# Antibody Fv variants against a DUF951 domain-containing protein

The target was a DUF951 domain-containing protein from Bacillota.

Target sequence: MPIKFEIGDVVELKKNHPCGGNTFEIMRIGMDFRIKCFTCDKQLWIERAELERRLKKHISKDEAKK

Starting Fv, numbered sequentially along each chain: VH: QVQLVQSGAEVKKPGSSVKVSCKASGGSFSKHYIHWVRQAPGQGLEWMGGIYPGMDVTDYNQRFKGRVTITADESTSTAYMELSSLRSEDTAVYYCAREGDYRELYSVFVYWGQGTLVTVSS VL: DIVMTQTPLSLSVTPGQPASISCRSSQSLLDVIGLNDLHWYLQKPGQSPQLLIYFASNRFSGVPDRFSGSGSGTDFTLKISRVEAEDVGVYYCMQDLQLPMTFGQGTKLEIK

Backbone model:
């Protein structure tokens, strides 16, 4: 039932990064995720529950490479 | 230059709380993680958690079982760490530290505060 | 939690001689992009810690080239080719592959 995330997946979040971007690549997975802003490459840690709470769109790594 | 200046030493009784401040200057406060690391007398370093104000996220070491609250005030460029239900083993120097300025250094603590001694005694 | 184990815990070195400090992690620190998420810090007496080496082998700005880091996976080494008096302090390895970030116990370097 939980959303299945994989490394390389792309997420669009409700809150924009301070640079103005709102899409992030998943770099590391666990109880806490490491995600990277596509616009400025800034990385941050976010808990799984918080990531899911802010999620607007989830794009698989295969779809994102297109 | 980036500088982190912490609040002064504190003496506390068991069961009370302490709130340590970390004022950052010389950088963009909201764009960088501030971490908290403590060191008990004669002991090693222990990561407590961190805050990234620009995304409004806070990360905690679960070892503290919800006793730690980390916050930030962007208007004063100041981060705070509050540790509640203090015990004698919480006696330590508490450091704040900021990540580096670019991608390769986002995983490491480049700038450090001077440390704040918190003593918990009956 | 990833456990970081340093050896030795204490080291006494004659000036000009080499020193070597080992850090072993309870699981591989090699991430998916091929970087080892292992970093080294030095805490000189009475000071805050300072960054020495990031991603196992990269010297931070201003760190003398007598310091070098090596290793991969679970086994890492910090070497000082010729110890100087200013190198006294406690050396810590740290991982940030996953939270919580964890440090080794520290290795105290002293001059004989």
């Amino acid at each position: 039932m939980p959303i299945k995330f994989e490394i390389g997946d792309v997420v669009e979040l409700k809150k924009n990064h301070p640079c103005g971007g709102n899409t992030f690549e998943i770099m590391r997975i666990g109880m806490d995720f490491r995600i990277k802003c596509f616009t400025c490459d800034k990385q941050l840690w976010i808990e799984r529950a918080e990531l899911e709470r802010r999620l607007k769109k989830h794009i698989s790594k295969d779809e994102a490479k297109k | 230059q980036v500088q982190l200046v912490q609040s002064g030493a504190e003496v506390k009784k068991p069961g009370s709380s302490v709130k340590v401040s970390c004022k950052a200057s010389g950088g963009s406060f909201s764009k960088h993680y501030i971490h908290w690391v403590r060191q008990a007398p004669g002991q090693g370093l222990e990561w407590m958690g961190g805050i990234y104000p620009g995304m409004d996220v806070t990360d905690y070491n679960q070892r503290f079982k919800g006793r730690v609250t980390i916050t930030a005030d962007e208007s004063t460029s100041t981060a705070y760490m509050e540790l509640s239900s203090l015990r004698s083993e919480d006696t330590a120097v508490y450091y704040c530290a900021r990540e580096g300025d670019y991608r390769e250094l986002y995983s490491v603590f480049v700038y450090w505060g001077q440390g704040t001694l918190v003593t918990v005694s009956s | 939690d990833i456990v970081m184990t340093q050896t030795p815990l204490s080291l006494s070195v004659t000036p000009g001689q080499p020193a070597s400090i080992s850090c072993r992690s309870s699981q591989s620190l090699l991430d998916v992009i091929g970087l080892n998420d292992l970093h080294w810090y030095l805490q000189k007496p009475g000071q805050s810690p300072q960054l020495l080496i990031y991603f196992a082998s990269n010297r931070f700005s201003g760190v003398p080239d007598r310091f070098s880091g090596s290793g991969s996976g679970t086994d890492f080494t910090l070497k000082i080719s010729r110890v100087e008096a200013e190198d006294v302090g406690v050396y810590y390895c740290m991982q940030d592959l996953q939270l919580p970030m964890t440090f080794g116990q520290g290795t105290k370097l002293e001059i004989k």

All structures were computed rather than measured, so every effect on binding is a prediction.

## Heavy Tyr52 to Ser and light Leu99 to Trp

Heavy Tyr52 to Ser with light Leu99 to Trp gave weaker predicted binding than the starting design. Heavy Tyr52 had hydrogen-bonded to target His17 and rested against Lys42 and Leu44, while light Leu99 lay against target Asp32 and Trp45. The variant could not be placed reliably. Serine may have left a gap, or tryptophan may have crowded its neighbours.

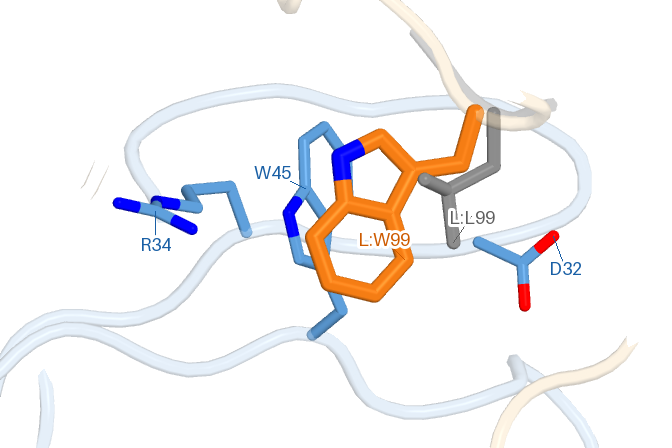
Light Leu99 to Trp on the earlier design's pose, with the old side chain gray, the new one orange, and target Asp32, Arg34 and Trp45 blue. Dashes in these pictures mark polar contacts in a single prediction; the text goes by what most predictions agree on, which may be fewer bonds.

## Heavy Arg103 to Lys and Tyr106 to Asp

With heavy Arg103 to Lys and Tyr106 to Asp, predicted engagement of the target intensified. In CDR-H3, Lys103 preserved arginine's salt bridge to target Asp41 and also nestled against it. Heavy Tyr106 had only leaned on target Lys42, whereas aspartate added a salt bridge to it and a hydrogen bond to the target's Gln43 backbone. That charge pairing was a plausible cause, although neither mutation was tested alone. Both were carried forward.

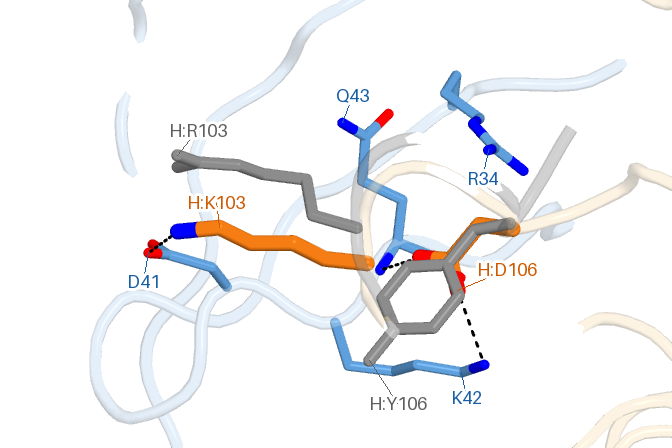
Heavy Arg103 to Lys and Tyr106 to Asp, with target Arg34, Asp41, Lys42 and Gln43.

## Heavy Asp106 to Pro and Ser107 to Asn

As for heavy Asp106 to Pro with Ser107 to Asn, this variant was predicted to bind far more loosely than the best design so far. Its placement was uncertain. Proline lacks the charge that had paired heavy Asp106 with target Lys42 and may have distorted CDR-H3, while asparagine may have disturbed the hydrogen bond from heavy Ser107 to target Arg34.

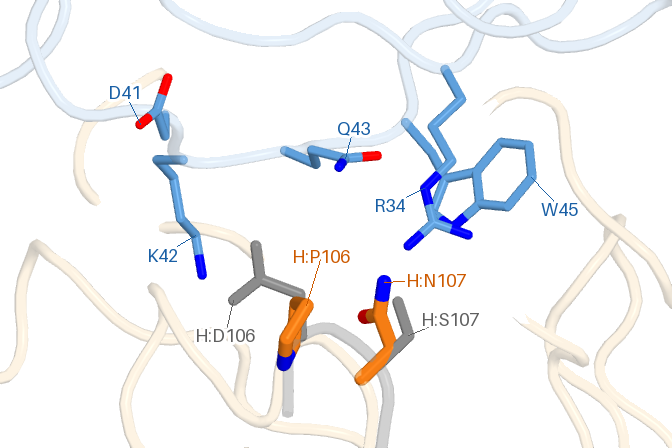
Heavy Asp106 to Pro and Ser107 to Asn, with target Arg34, Lys42 and Gln43.

## Heavy Tyr33 to Arg and Tyr52 to Phe

Grafting heavy Tyr33 to Arg and Tyr52 to Phe onto the best design so far loosened its predicted grip. In CDR-H1, Tyr33 had covered target Leu44 and hydrogen-bonded to the Trp45 backbone, but arginine only grazed Trp45. Heavy Phe52 still met target His17 and Leu44 and reached Pro18, yet had no hydroxyl to bond with His17. Elsewhere, heavy Met55 lost target Pro18, and heavy Asp59 came near the similarly charged target Glu47. The missing hydrogen bonds may have contributed, but their effects could not be separated.

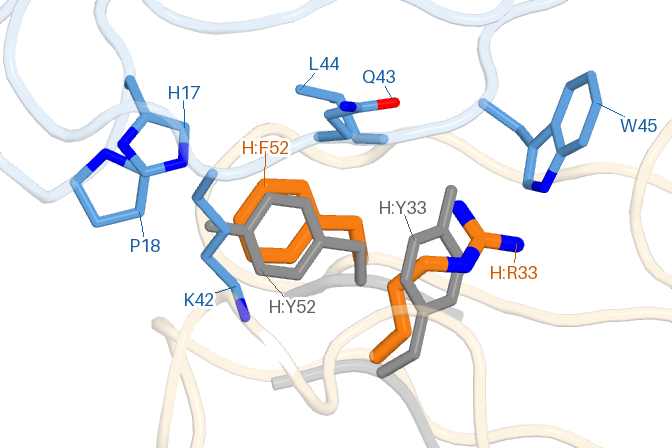
Heavy Tyr33 to Arg and Tyr52 to Phe, with target His17, Pro18, Leu44 and Trp45.

## Heavy His32 to Asn and Tyr52 to Asp

Relative to the best design so far, heavy His32 to Asn and Tyr52 to Asp made the Fv a much poorer predicted binder. No dependable binding arrangement emerged. Heavy His32 had only brushed target Lys42, whereas the heavy Tyr52 ring had fitted against target His17, Lys42 and Leu44. Replacing that ring with a short acid seemed the likelier cause.

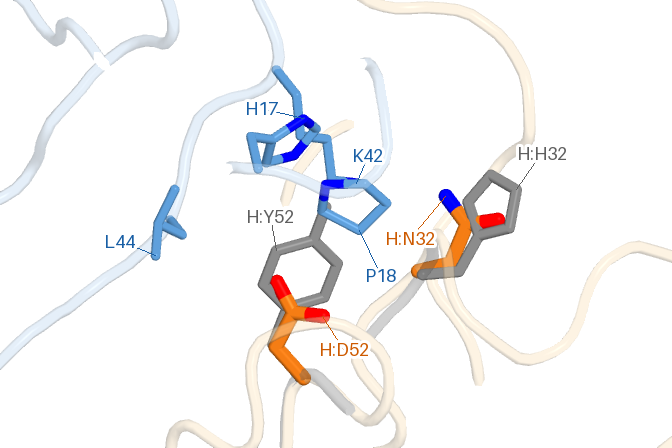
Heavy His32 to Asn and Tyr52 to Asp on the earlier design's pose, with target His17, Pro18, Lys42 and Leu44.

## Heavy Gly54 to Lys and light Ile33 to Tyr

Heavy Gly54 to Lys with light Ile33 to Tyr gave far weaker predicted binding than the best design so far. In CDR-H2, Gly54 had skimmed target Lys15, Asn16 and Pro18, and in CDR-L1, Ile33 had rested on target Met27. The new contacts could not be established. Either larger side chain may have lacked room, or the heavy loop may have needed glycine's flexibility.

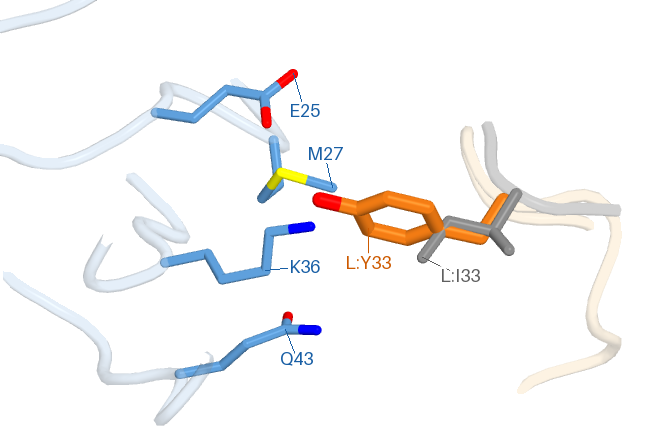
Light Ile33 to Tyr on the earlier design's pose, with target Glu25, Met27, Lys36 and Gln43.

## Heavy Met55 to Tyr and light Leu97 to Asn

With heavy Met55 to Tyr and light Leu97 to Asn, predicted engagement persisted about unchanged. Like methionine, heavy Tyr55 lay against target His17, Phe24 and Leu44, its backbone bonded to Arg54. It added contact with target Lys15 and Asn16, including a hydrogen bond to the Lys15 backbone, but heavy positions 55 and 31 both lost target Pro18. Light Asn97 only grazed target Arg28, where leucine had packed. Gains and losses may have cancelled, and neither mutation was kept.

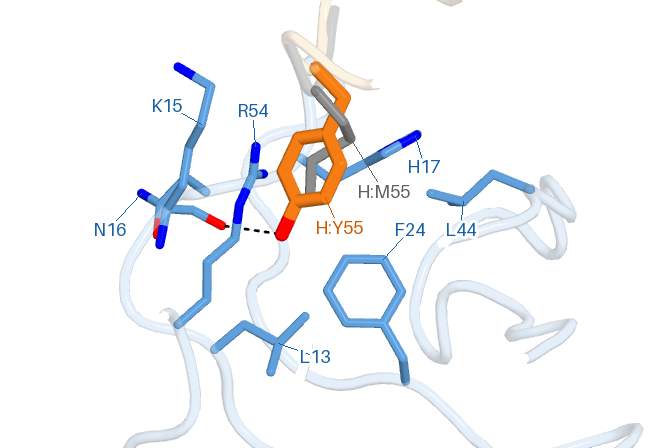
Heavy Met55 to Tyr, with target Lys15, Asn16, His17, Phe24, Leu44 and Arg54.

## Heavy Asp56 to Tyr

With heavy Asp56 to Tyr alone, the Fv was expected to bind much more loosely than the best design so far. This CDR-H2 aspartate had sat against target Lys15, its backbone hydrogen-bonded to target Arg54. The variant had no trustworthy bound structure, but a bulky neutral ring probably suited these basic neighbours less than an acid did.

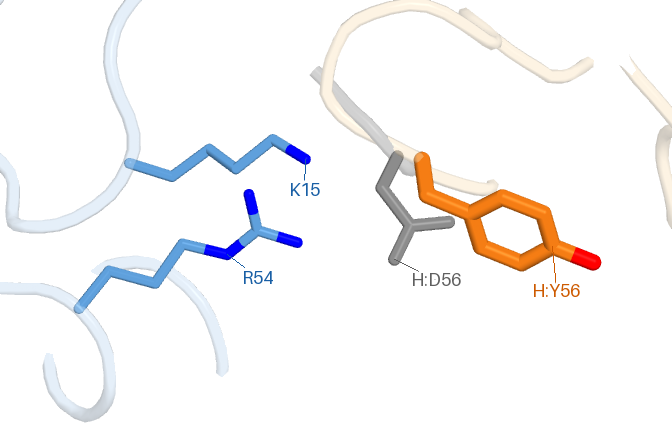
Heavy Asp56 to Tyr, with target Lys15 and Arg54.

## Heavy Val57 to Leu

Grafting heavy Val57 to Leu onto the best design so far improved its predicted grip. In that design, the CDR-H2 valine had contacted target Ile46, whereas leucine reached both Leu44 and Ile46. Heavy Met55 also gained contact with target Lys15. The longer side chain probably covered this hydrophobic stretch of strand more fully, and it was carried forward.

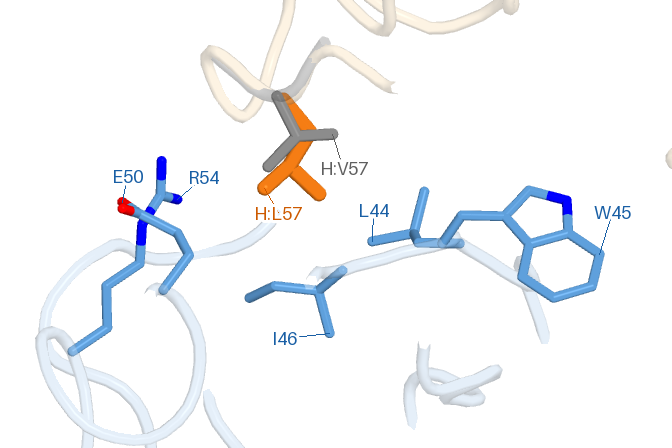
Heavy Val57 to Leu, with target Leu44, Trp45 and Ile46.

## Heavy Tyr52 to Arg and Gly54 to Leu

Relative to the best design so far, heavy Tyr52 to Arg and Gly54 to Leu made a far poorer predicted binder. How it would sit on the target was unresolved. Arginine put a positive charge where tyrosine had met target His17 and Lys42, and leucine added bulk beside target Asn16 and Pro18. Repulsion, crowding or loss of the ring could each have contributed.

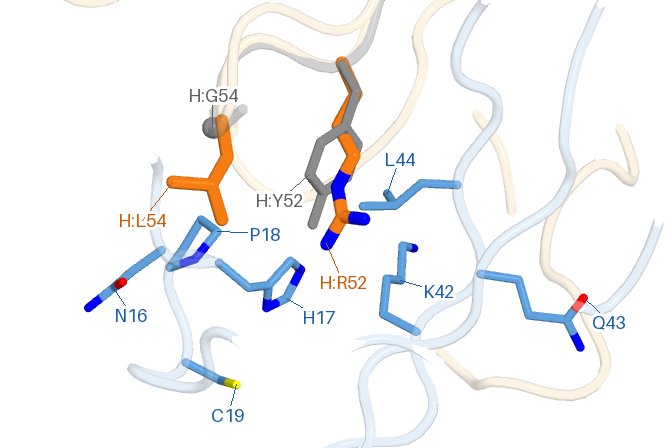
Heavy Tyr52 to Arg and Gly54 to Leu on the earlier design's pose, with target Asn16, His17, Pro18, Lys42 and Leu44.

## Heavy Tyr33 to Met and Asp56 to Glu

Heavy Tyr33 to Met with Asp56 to Glu was about equivalent to the best design so far in predicted binding. Methionine gave up tyrosine's contact with target Leu44 and its bond to the Trp45 backbone. Glutamate retained the salt bridge to target Lys15 and the backbone bond to Arg54, and also lay along Lys15. Heavy Leu57 exchanged target Leu44 for Arg54. Either heavy Tyr33 was dispensable or the longer acid offset its loss. Neither mutation was kept.

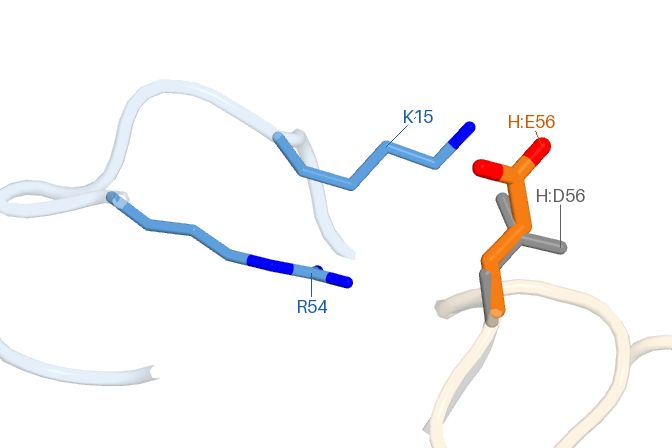
Heavy Asp56 to Glu, with target Lys15 and Arg54.

## Heavy Asp106 to Pro and light Leu99 to Asn

With heavy Asp106 to Pro and light Leu99 to Asn, predicted engagement waned sharply. The complex could not be modelled with confidence. Proline again removed an acid facing target Lys42, while asparagine put a polar group where the CDR-L3 leucine had met target Asp32 and Trp45. Both proline variants fared badly, casting suspicion on that mutation without isolating it.

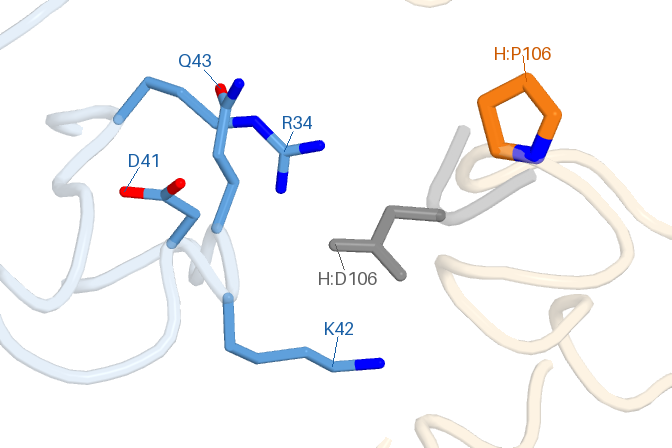
Heavy Asp106 to Pro on the earlier design's pose, with target Arg34, Asp41, Lys42 and Gln43.

## Heavy Met55 to Glu and Leu57 to Val

For heavy Met55 to Glu with Leu57 to Val, the prediction was much looser binding than for the best design so far. No reliable placement was found. Glutamate may have been costly to bury where methionine had touched the target's hydrophobic Pro18, Phe24 and Leu44. Valine also undid the earlier favorable mutation at heavy position 57.

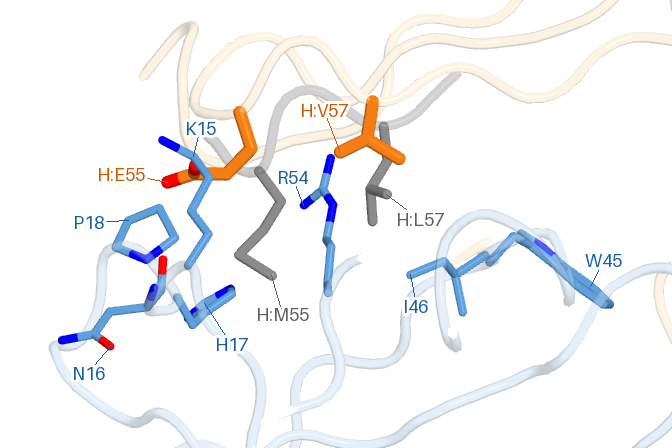
Heavy Met55 to Glu and Leu57 to Val on the earlier design's pose, with target Lys15, His17, Pro18 and Ile46.

## Heavy Lys31 to Thr and light Asp37 to Leu

Grafting heavy Lys31 to Thr and light Asp37 to Leu onto the best design so far improved its modelled grip. Like lysine, the CDR-H1 threonine touched target Pro18 and bonded through its backbone to target Lys42. Light Asp37, salt-bridged to target Arg28 in the starting design, had no consistent partner by this stage, and leucine only brushed Arg28. Heavy Met55 lost contact with target Lys15. These contacts did not explain the gain. Both mutations were carried forward.

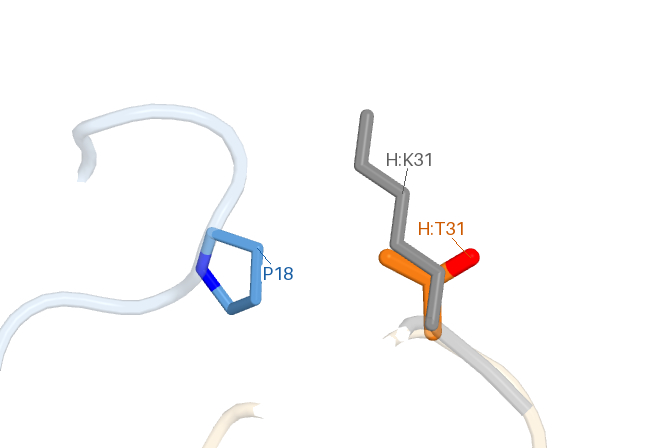
Heavy Lys31 to Thr, with target Pro18.

## Heavy Thr31 to Ile

Relative to the best design so far, heavy Thr31 to Ile made a roughly equivalent predicted binder. Isoleucine kept both the contact with target Pro18 and the backbone hydrogen bond to target Lys42, suggesting that threonine's hydroxyl mattered little. Threonine stayed.

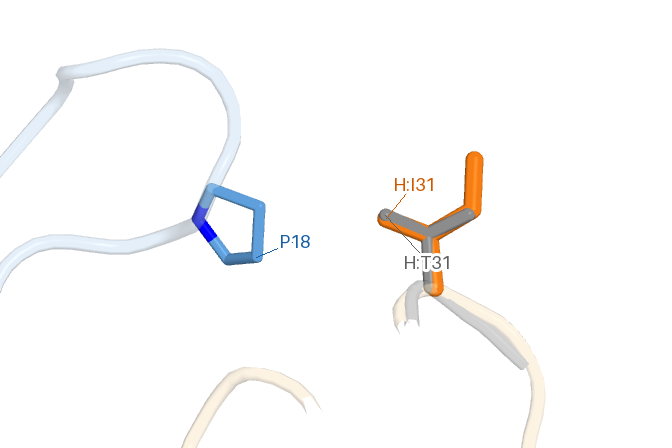
Heavy Thr31 to Ile, with target Pro18.

## Final design

The best design overall combined heavy Lys31 to Thr, Val57 to Leu, Arg103 to Lys and Tyr106 to Asp with light Asp37 to Leu. It was predicted to bind far better than the start, through a confidently modelled interface.

Final sequence: VH: QVQLVQSGAEVKKPGSSVKVSCKASGGSFSTHYIHWVRQAPGQGLEWMGGIYPGMDLTDYNQRFKGRVTITADESTSTAYMELSSLRSEDTAVYYCAREGDYKELDSVFVYWGQGTLVTVSS VL: DIVMTQTPLSLSVTPGQPASISCRSSQSLLDVIGLNLLHWYLQKPGQSPQLLIYFASNRFSGVPDRFSGSGSGTDFTLKISRVEAEDVGVYYCMQDLQLPMTFGQGTKLEIK

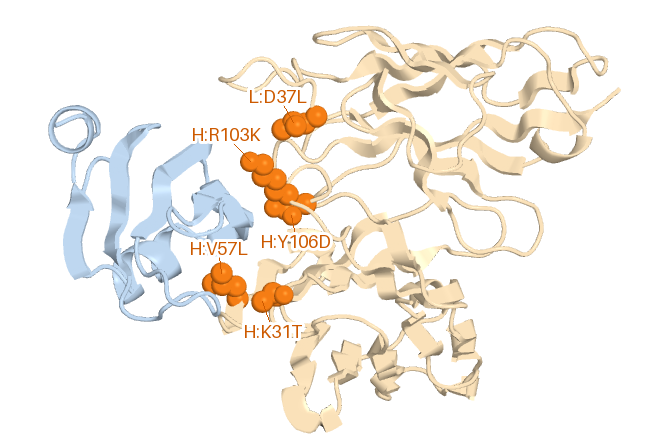
The final complex, with the target pale blue, the binder pale orange and side chains that differ from the start as orange spheres.

## What the target wanted from a binder

The predictions favored acids facing the target's basic residues: heavy Glu99 and Asp106 at Lys42, Asp or Glu at heavy 56 beside Lys15, and light Asp31 at Arg28. Heavy Lys103 supplied the opposite charge for target Asp41.

Around target His17, Phe24, Leu44 and Ile46, they favored aromatic and hydrophobic side chains in CDR-H2: tyrosine at 52, methionine or perhaps tyrosine at 55, and leucine over valine at 57. Heavy Tyr33 and light Leu99 covered target Trp45, although methionine at heavy 33 was tolerated alongside heavy Glu56. Heavy 31 bonded through its backbone and accepted threonine or isoleucine.

The clearest thing to avoid was tyrosine in place of the acid at heavy 56. On the less certain evidence of paired mutations, the predictions also disfavored replacing heavy Tyr52 or light Leu99, adding bulk at heavy 54, placing an acid at heavy 55, and introducing proline at heavy 106.